The binder covered a lysine-rich loop, an adjacent helix and nearby strand residues on the BRCT domain of Drosophila melanogaster replication factor C subunit 1. All structures and binding outcomes described here were computed, and none was measured experimentally.

Target sequence: GSPDCLSGLTFVVTGVLESMEREEAESVIKEYGGKVMTVVGKKLKYLVVGEEAGPKKLAVAEELNIPILSEDGLFDLIREKSGIAKQVKEE

Starting antibody Fv: VH: QVQLVQSGAEVKKPGASVKVSCKASGYTYDDYFAEWVRQAPRQGLEWMGEIRVYDGATRLNQKFKDRVTMTRDTSTSTVYMELSSLRSEDTAVYYCARDDFFDEEIYWGQGTLVTVSS VL: DIVMTQTPLSLSVTPGQPASISCRSSQSSDVDLLLPGWYWYLHKPGQPPQLLIYEVSNRASGVPDRFSGSGSGTDFTLKISRVEAEDVGVYYCMQESIKQSTFGGGTKVEIK

Structure prediction before any mutation:
Amino acid sequence: GSPDCLSGLTFVVTGVLESMEREEAESVIKEYGGKVMTVVGKKLKYLVVGEEAGPKKLAVAEELNIPILSEDGLFDLIREKSGIAKQVKEE
Amino acid sequence: QVQLVQSGAEVKKPGASVKVSCKASGYTYDDYFAEWVRQAPRQGLEWMGEIRVYDGATRLNQKFKDRVTMTRDTSTSTVYMELSSLRSEDTAVYYCARDDFFDEEIYWGQGTLVTVSS
Amino acid sequence: DIVMTQTPLSLSVTPGQPASISCRSSQSSDVDLLLPGWYWYLHKPGQPPQLLIYEVSNRASGVPDRFSGSGSGTDFTLKISRVEAEDVGVYYCMQESIKQSTFGGGTKVEIK
Repeated sequence: GSPDCLSGLTFVVTGVLESMEREEAESVIKEYGGKVMTVVGKKLKYLVVGEEAGPKKLAVAEELNIPILSEDGLFDLIREKSGIAKQVKEE
Repeated sequence: QVQLVQSGAEVKKPGASVKVSCKASGYTYDDYFAEWVRQAPRQGLEWMGEIRVYDGATRLNQKFKDRVTMTRDTSTSTVYMELSSLRSEDTAVYYCARDDFFDEEIYWGQGTLVTVSS
Repeated sequence: DIVMTQTPLSLSVTPGQPASISCRSSQSSDVDLLLPGWYWYLHKPGQPPQLLIYEVSNRASGVPDRFSGSGSGTDFTLKISRVEAEDVGVYYCMQESIKQSTFGGGTKVEIK
């Protein structure tokens, strides 16, 4: 795998995720080298959003143009950064 | 070590526009904000706005939003601030600054004097 | 509009003595930041501004520990425990909100 594939990326997780608890998603992010933040600020790379996400966090992310990921989007990002694109090129 | 070099001083007439450039040298990447700050003679610092370099998104001081445009050219590591409809009170030193996503350092350009006089 | 009130306008300090600079944001809703967006800068003659304190109380790299920042809500303070000759200049607070950033009016610090 690619344990540092999220290195240099920062995340906030908000709302109820489909398959895991917020703390589990945060641990996954850290496991792959990402940094978890507690506040949505202008330097945040991604907001990971589940159901019933806090409306203030969503509004701030919209105002600051912060990309939003679903739970599936988070795992797609991990797969993309872990080198699935490299496998395609090498074939 | 990042260095920021701004374009040279300008003299303009009221109603004209000015475009100040700010070029980064040294090791650079696109995950930063370029900030623009000005200081009129015997006045304090005034924040004009910022541009997120990797995608061009901006946040502008409402005072200037109709007269200021901020752009970037990532191929040359250069950001630009253009101020239109110049007035005498726009006479100031204009600074660019680089605020990286991943450290707590802010790098400053040397400043560009813009003089607006009739 | 956010108004940043910075006091005093100037200080004349005996070397080695403490100095304290205060900054207050107007009581508008714009001070309700999700990130602690309070900064202190020093602007020395002939140089670009220099970051001293970020996010209320964190010293920037290379800033001596005689500088400390504190505050909450709308009231913020920079303290210099022992002013030295190299500390001369104009100090600015800055508030970063989600809409825009705003500088205080500045405090000139001189050595007497």

Binder residues are marked HC (heavy chain) or LC (light chain) and numbered sequentially along each chain; unmarked residues belong to the target. Initially, HC E35, HC E50, HC D99 and LC E96 formed salt bridges with target K42. Each design was built on and compared with the reference, the best design so far, beginning with the starting Fv.

## Design 1

HC D100E, HC F101L and LC L34V replaced residues that, respectively, made a backbone hydrogen bond to K43, rested against K43 and K45, and touched K56. The combination was predicted to impair binding. HC E100 only grazed K43, HC L101 lost K45, and LC V34 moved to V60, suggesting a looser hold on the lysine loop.

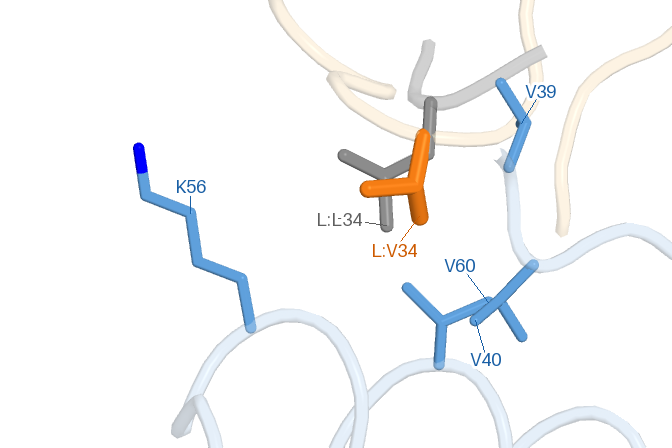
LC L34V is shown with the old side chain gray, the new one orange, and target V39, V40, K56 and V60 blue. Throughout, dashed lines are the polar contacts of just the one model drawn; the description keeps to bonds found in a majority of the models.

## Design 2

LC L33E added charge at a position without a stable target contact. Predicted binding was essentially unchanged. The glutamate found no partner either, which probably explains the tolerance.

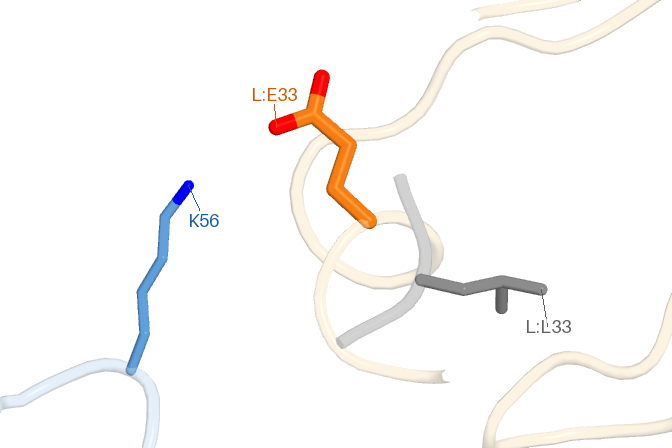
LC L33E is shown with target K56.

## Design 3

HC F33W enlarged a ring touching K42, HC E50Q neutralized a salt-bridge partner of K42, and LC L34E replaced a leucine against K56. A much weaker binder was expected. No reliable pose emerged, so crowding and lost charge around K42 remained only possible causes.

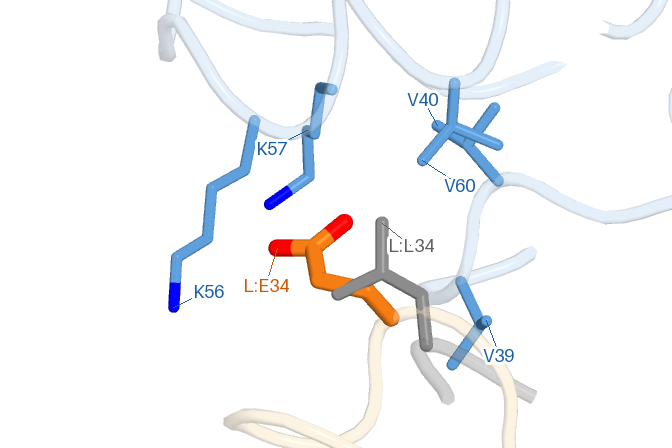
LC L34E is shown with target V39, K56, K57 and V60.

## Design 4

HC D99S removed an acid bridging K42 and K43, while LC L34I and LC I98V altered residues against K56 and against V60 and E63, respectively. The set was predicted to impair binding. The pose was too uncertain to show why.

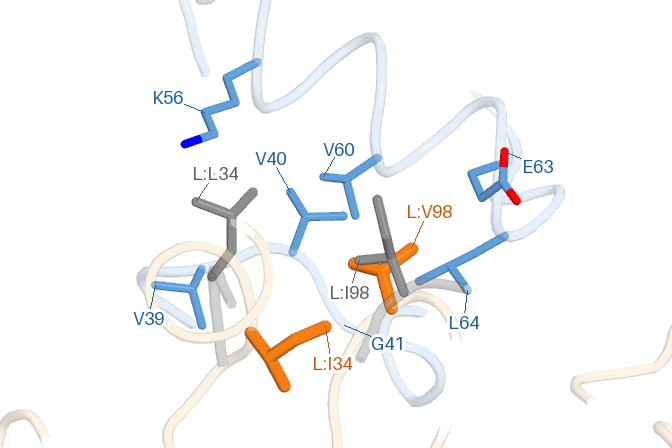
LC I98V and LC L34I are shown with target K56, V60, E63 and L64.

## Design 5

HC F102Y, LC L34V and LC L35A changed residues touching G8, K56 and V39, respectively. Binding was expected to stay about the same. The tyrosine kept G8 while both shortened LC residues lost contact, suggesting that those leucines contributed little.

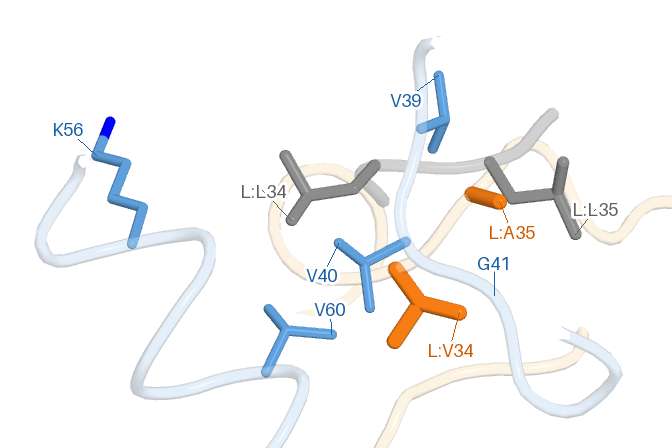
LC L34V and LC L35A are shown with target V39 and K56.

## Design 6

LC S29L replaced a serine that had no persistent target contact. It was predicted to have little effect on binding, probably because the leucine also stayed clear of the target.

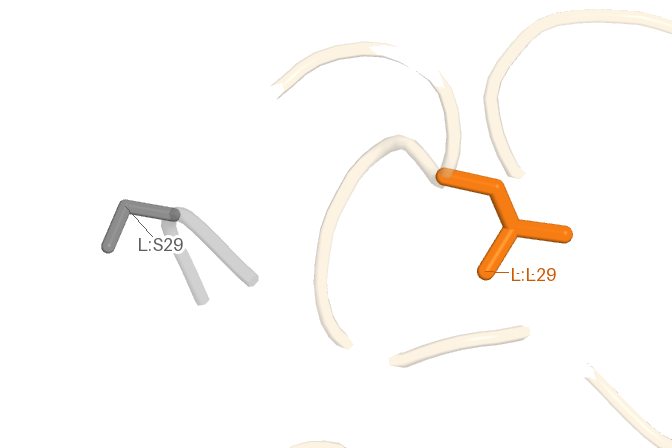
LC S29L is shown with the old binder overlaid on the new pose and no target residue nearby.

## Design 7

HC D100E lengthened a residue with a backbone hydrogen bond to K43, LC V31D charged a noncontacting position, and LC I98V trimmed a side chain against V60 and E63. The design was expected to be a stronger binder and became the reference. The pose shifted: the hydrogen bond survived, LC V98 also reached L64, and HC E104 gained a salt bridge to K43. This repositioning may explain the gain, although no replacement was isolated.

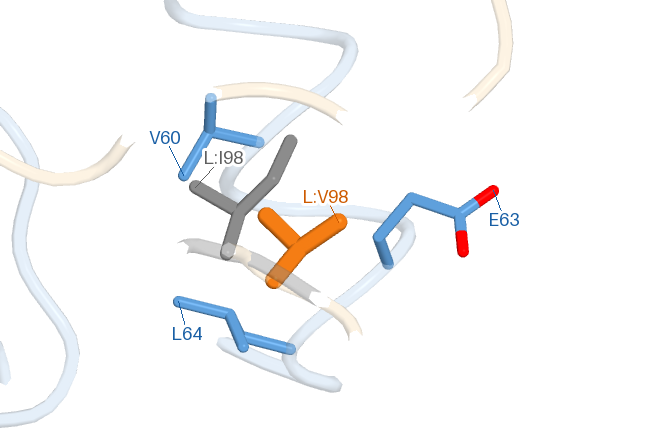
LC I98V is shown with target V60, E63 and L64.

## Design 8

HC F33D, HC E35H and LC P36M replaced a ring against K42 and K43, an acid paired with K42, and a proline on V39. They were predicted to impair binding severely. Disruption around K42 was plausible, but no dependable pose was available to support it.

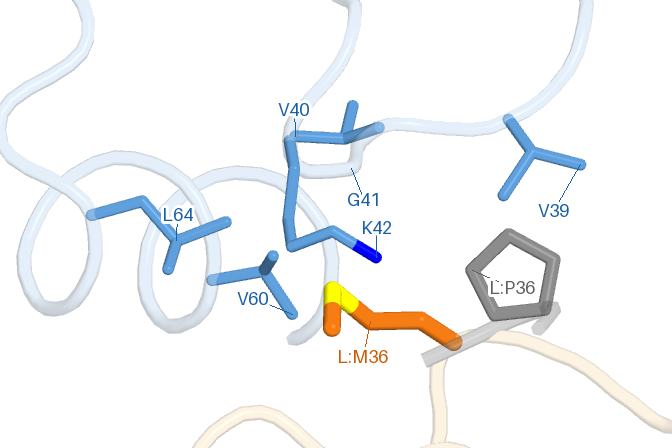
LC P36M is shown with target V39, K42, V60 and L64.

## Design 9

HC F33M and HC E35S changed the same two K42 partners, and HC F101N removed the ring against K43 and K45. A weaker binder was expected. The methionine only brushed K42, the serine lost the salt bridge, and the asparagine kept K43 alone, so losses of both packing and charge probably contributed.

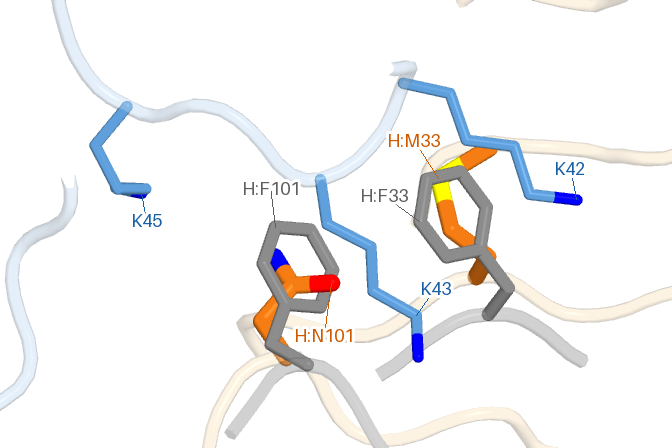
HC F101N and HC F33M are shown with target K42, K43 and K45.

## Design 10

HC F101L, LC L33E and LC P36L altered contacts with K43 and K45, with A59 and V60, and with V39, respectively. Together they were predicted to impair binding. LC E33 moved to K56 and LC L36 to L64, while HC L101 again lost K45, a loss the new contacts may not have offset.

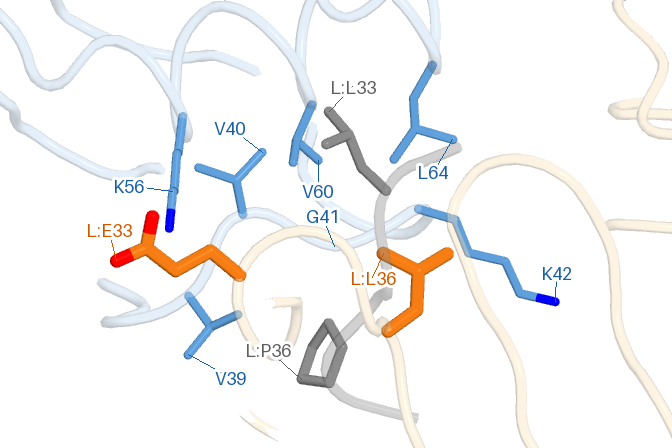
LC P36L and LC L33E are shown with target V39, K56, V60 and L64.

## Design 11

HC Y54D replaced a tyrosine grazing K45, HC F101M the ring against K43 and K45, and LC L35A a leucine on L64. This was expected to be a weaker binder. Methionine kept both lysines, but HC D54 lost contact, LC A35 left L64, and HC R52 lost its hydrogen bond to L64 and approached the like-charged K45. Any of these could have contributed.

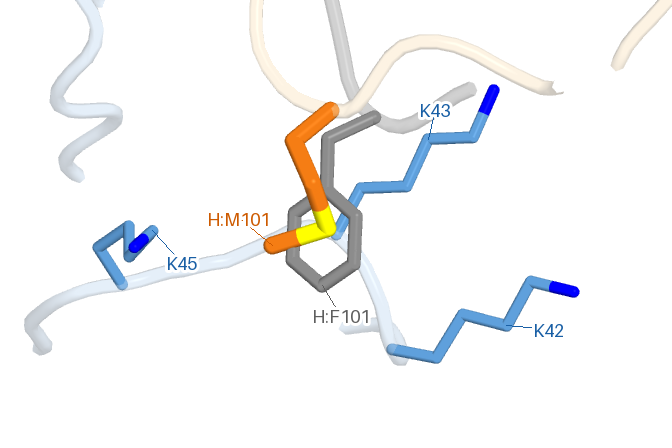
HC F101M is shown with target K42, K43 and K45.

## Design 12

HC F33L alone replaced the ring against K42 and K43. It was predicted to improve binding and was carried forward. Leucine kept both contacts, and new packing appeared between HC D31 and K45, HC D99 and K43, and HC F101 and L44, although LC V98 lost V60. The smaller, branched side chain may have let the loop settle closer.

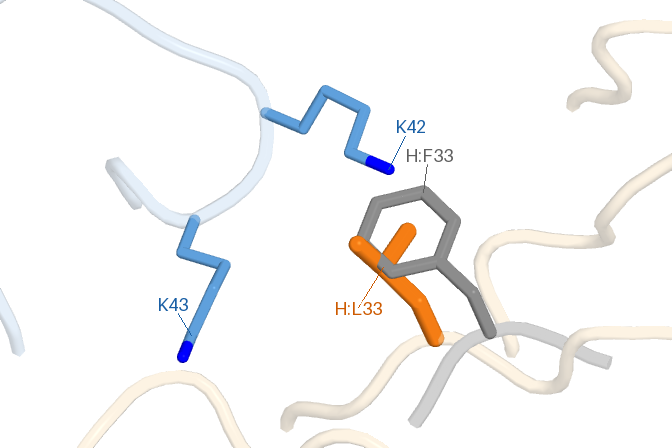
HC F33L is shown with target K42 and K43.

## Design 13

HC F101M replaced the ring that now spanned K43, L44 and K45. The single replacement was predicted to impair binding. Methionine retained the lysines but lost L44, suggesting that a broad, rigid ring covered this stretch better than a flexible chain.

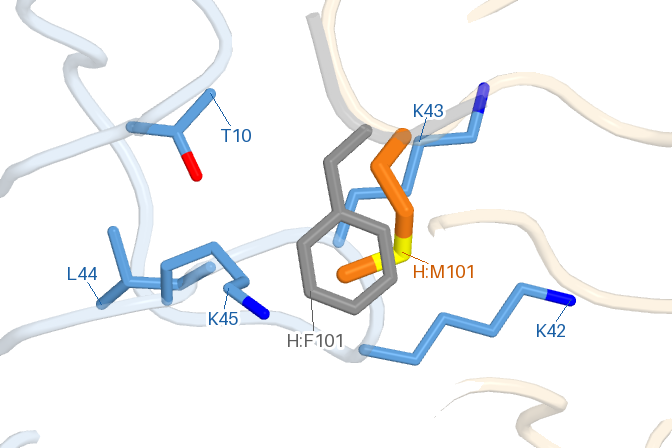
HC F101M is shown with target K43, L44 and K45.

## Design 14

LC L33D replaced a leucine lying against A59 and V60. No appreciable change in binding was predicted. Aspartate made no lasting contact, implying that this packing on the helix was dispensable.

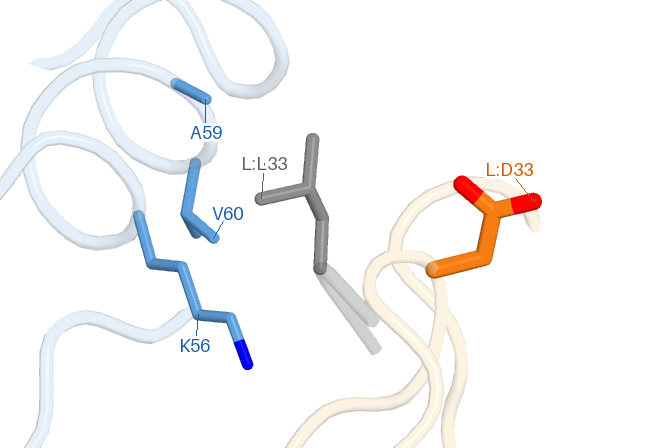
LC L33D is shown with target K56, A59 and V60.

## Design 15

HC D99N neutralized a residue that packed against K43 and formed a salt bridge with it, while HC A34M and LC L34V changed positions without stable contacts. A stronger binder was expected, and it became the reference. Asparagine kept the packing and hydrogen-bonded to K43; the other two still made no steady contact. A neutral partner may have sufficed among so many acids, but indirect effects of the other replacements could not be excluded.

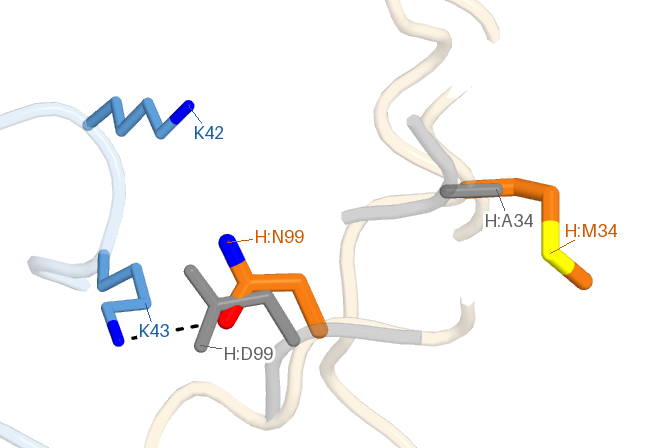
HC D99N and HC A34M are shown with target K42 and K43.

## Design 16

HC L33V shortened a K42 contact, and HC R52P removed an arginine hydrogen-bonded to the backbone of L64 and N65. HC F102I replaced a ring against G8, L9, G34 and K35. The trio was predicted to impair binding greatly. Without a trustworthy pose, lost hydrogen bonds, reduced packing and distortion by proline all remained conjectures.

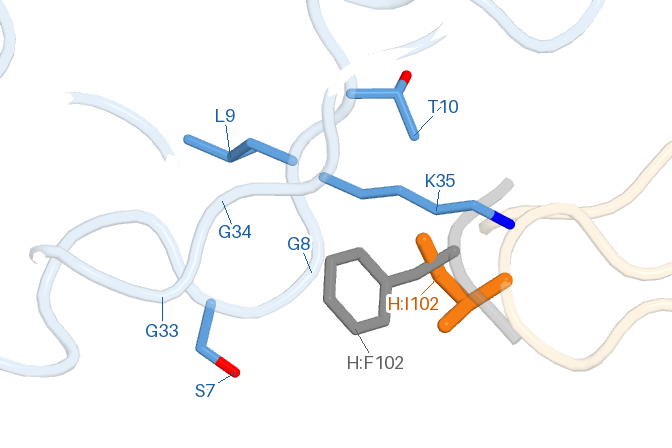
HC F102I is shown with target G8, L9, G34 and K35.

## Design 17

HC L33F and HC E100D restored starting residues at positions touching K42 and grazing K43, while LC D32E lengthened an acid skimming K56. The result was expected to be a far weaker binder. All three gained contact, the HC pair with K43 and LC E32 with K56. However, HC Y29, HC D31 and HC N99 lost packing on G8, K45 and K43, respectively, consistent with the restored ring holding its neighbors away.

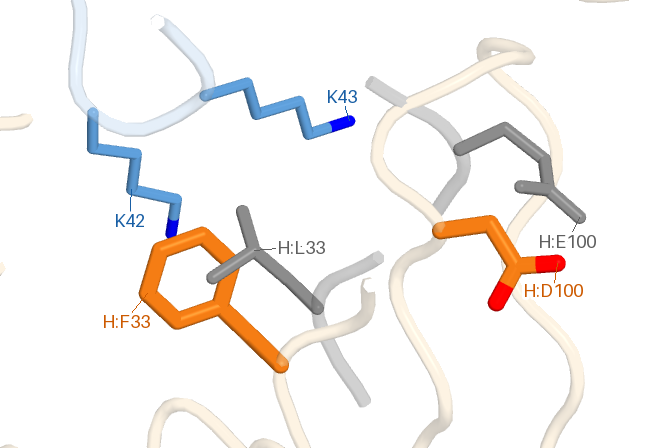
HC L33F and HC E100D are shown with target K42 and K43.

## Design 18

HC R52K replaced the arginine bonded to the L64 and N65 backbone, HC R59N removed a positive charge near K42, and LC D31H changed a noncontacting residue. These were predicted to impair binding sharply. LC H31 reached V60 and both new HC residues brushed K42, but the backbone bonds disappeared, as did salt bridges from HC E35 to K42 and HC E104 to K43. Those losses probably outweighed any relief of repulsion.

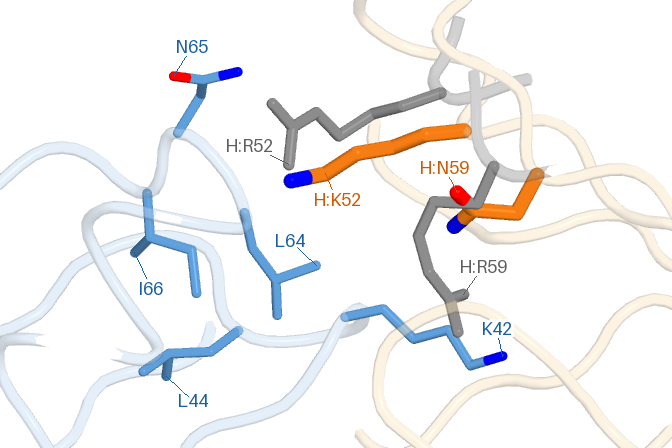
HC R52K and HC R59N are shown with target K42, L44, L64 and N65.

## Final design and target preferences

Design 15 was the best overall and was expected to be a much stronger binder than the starting Fv, with a confidently modelled interface. It carried HC F33L, HC A34M, HC D99N, HC D100E, LC V31D, LC L34V and LC I98V.

Final sequence: VH: QVQLVQSGAEVKKPGASVKVSCKASGYTYDDYLMEWVRQAPRQGLEWMGEIRVYDGATRLNQKFKDRVTMTRDTSTSTVYMELSSLRSEDTAVYYCARNEFFDEEIYWGQGTLVTVSS VL: DIVMTQTPLSLSVTPGQPASISCRSSQSSDDDLVLPGWYWYLHKPGQPPQLLIYEVSNRASGVPDRFSGSGSGTDFTLKISRVEAEDVGVYYCMQESVKQSTFGGGTKVEIK

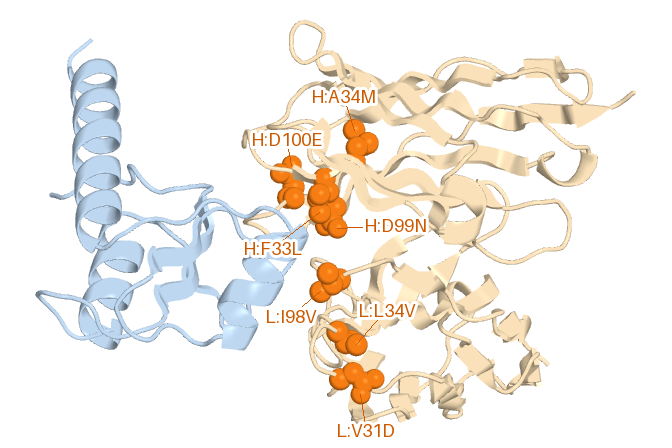
The final complex is shown with the target pale blue, the binder pale orange, and side chains differing from the start as orange spheres.

The predictions favored surrounding the target's lysines with acids for their charged tips and nonpolar side chains for their hydrocarbon stems. HC E35, HC E50 and LC E96 paired with K42, HC D31 with K45, and HC E104 with K35 and K43, while neutral HC N99 hydrogen-bonded to K43. Single replacements supported leucine over phenylalanine at HC 33 and phenylalanine over methionine at HC 101.

Less directly, the predictions favored an aromatic ring at HC 102 against G8, arginine at HC 52 for the L64 and N65 backbone, and a compact hydrophobic residue at LC 98 against the helix. LC 29 and LC 33 tolerated the changes tried. The changes to avoid were removing HC E35 or HC E50 and replacing HC R52 or HC F101: every such design was predicted to bind more weakly, although most carried other replacements too.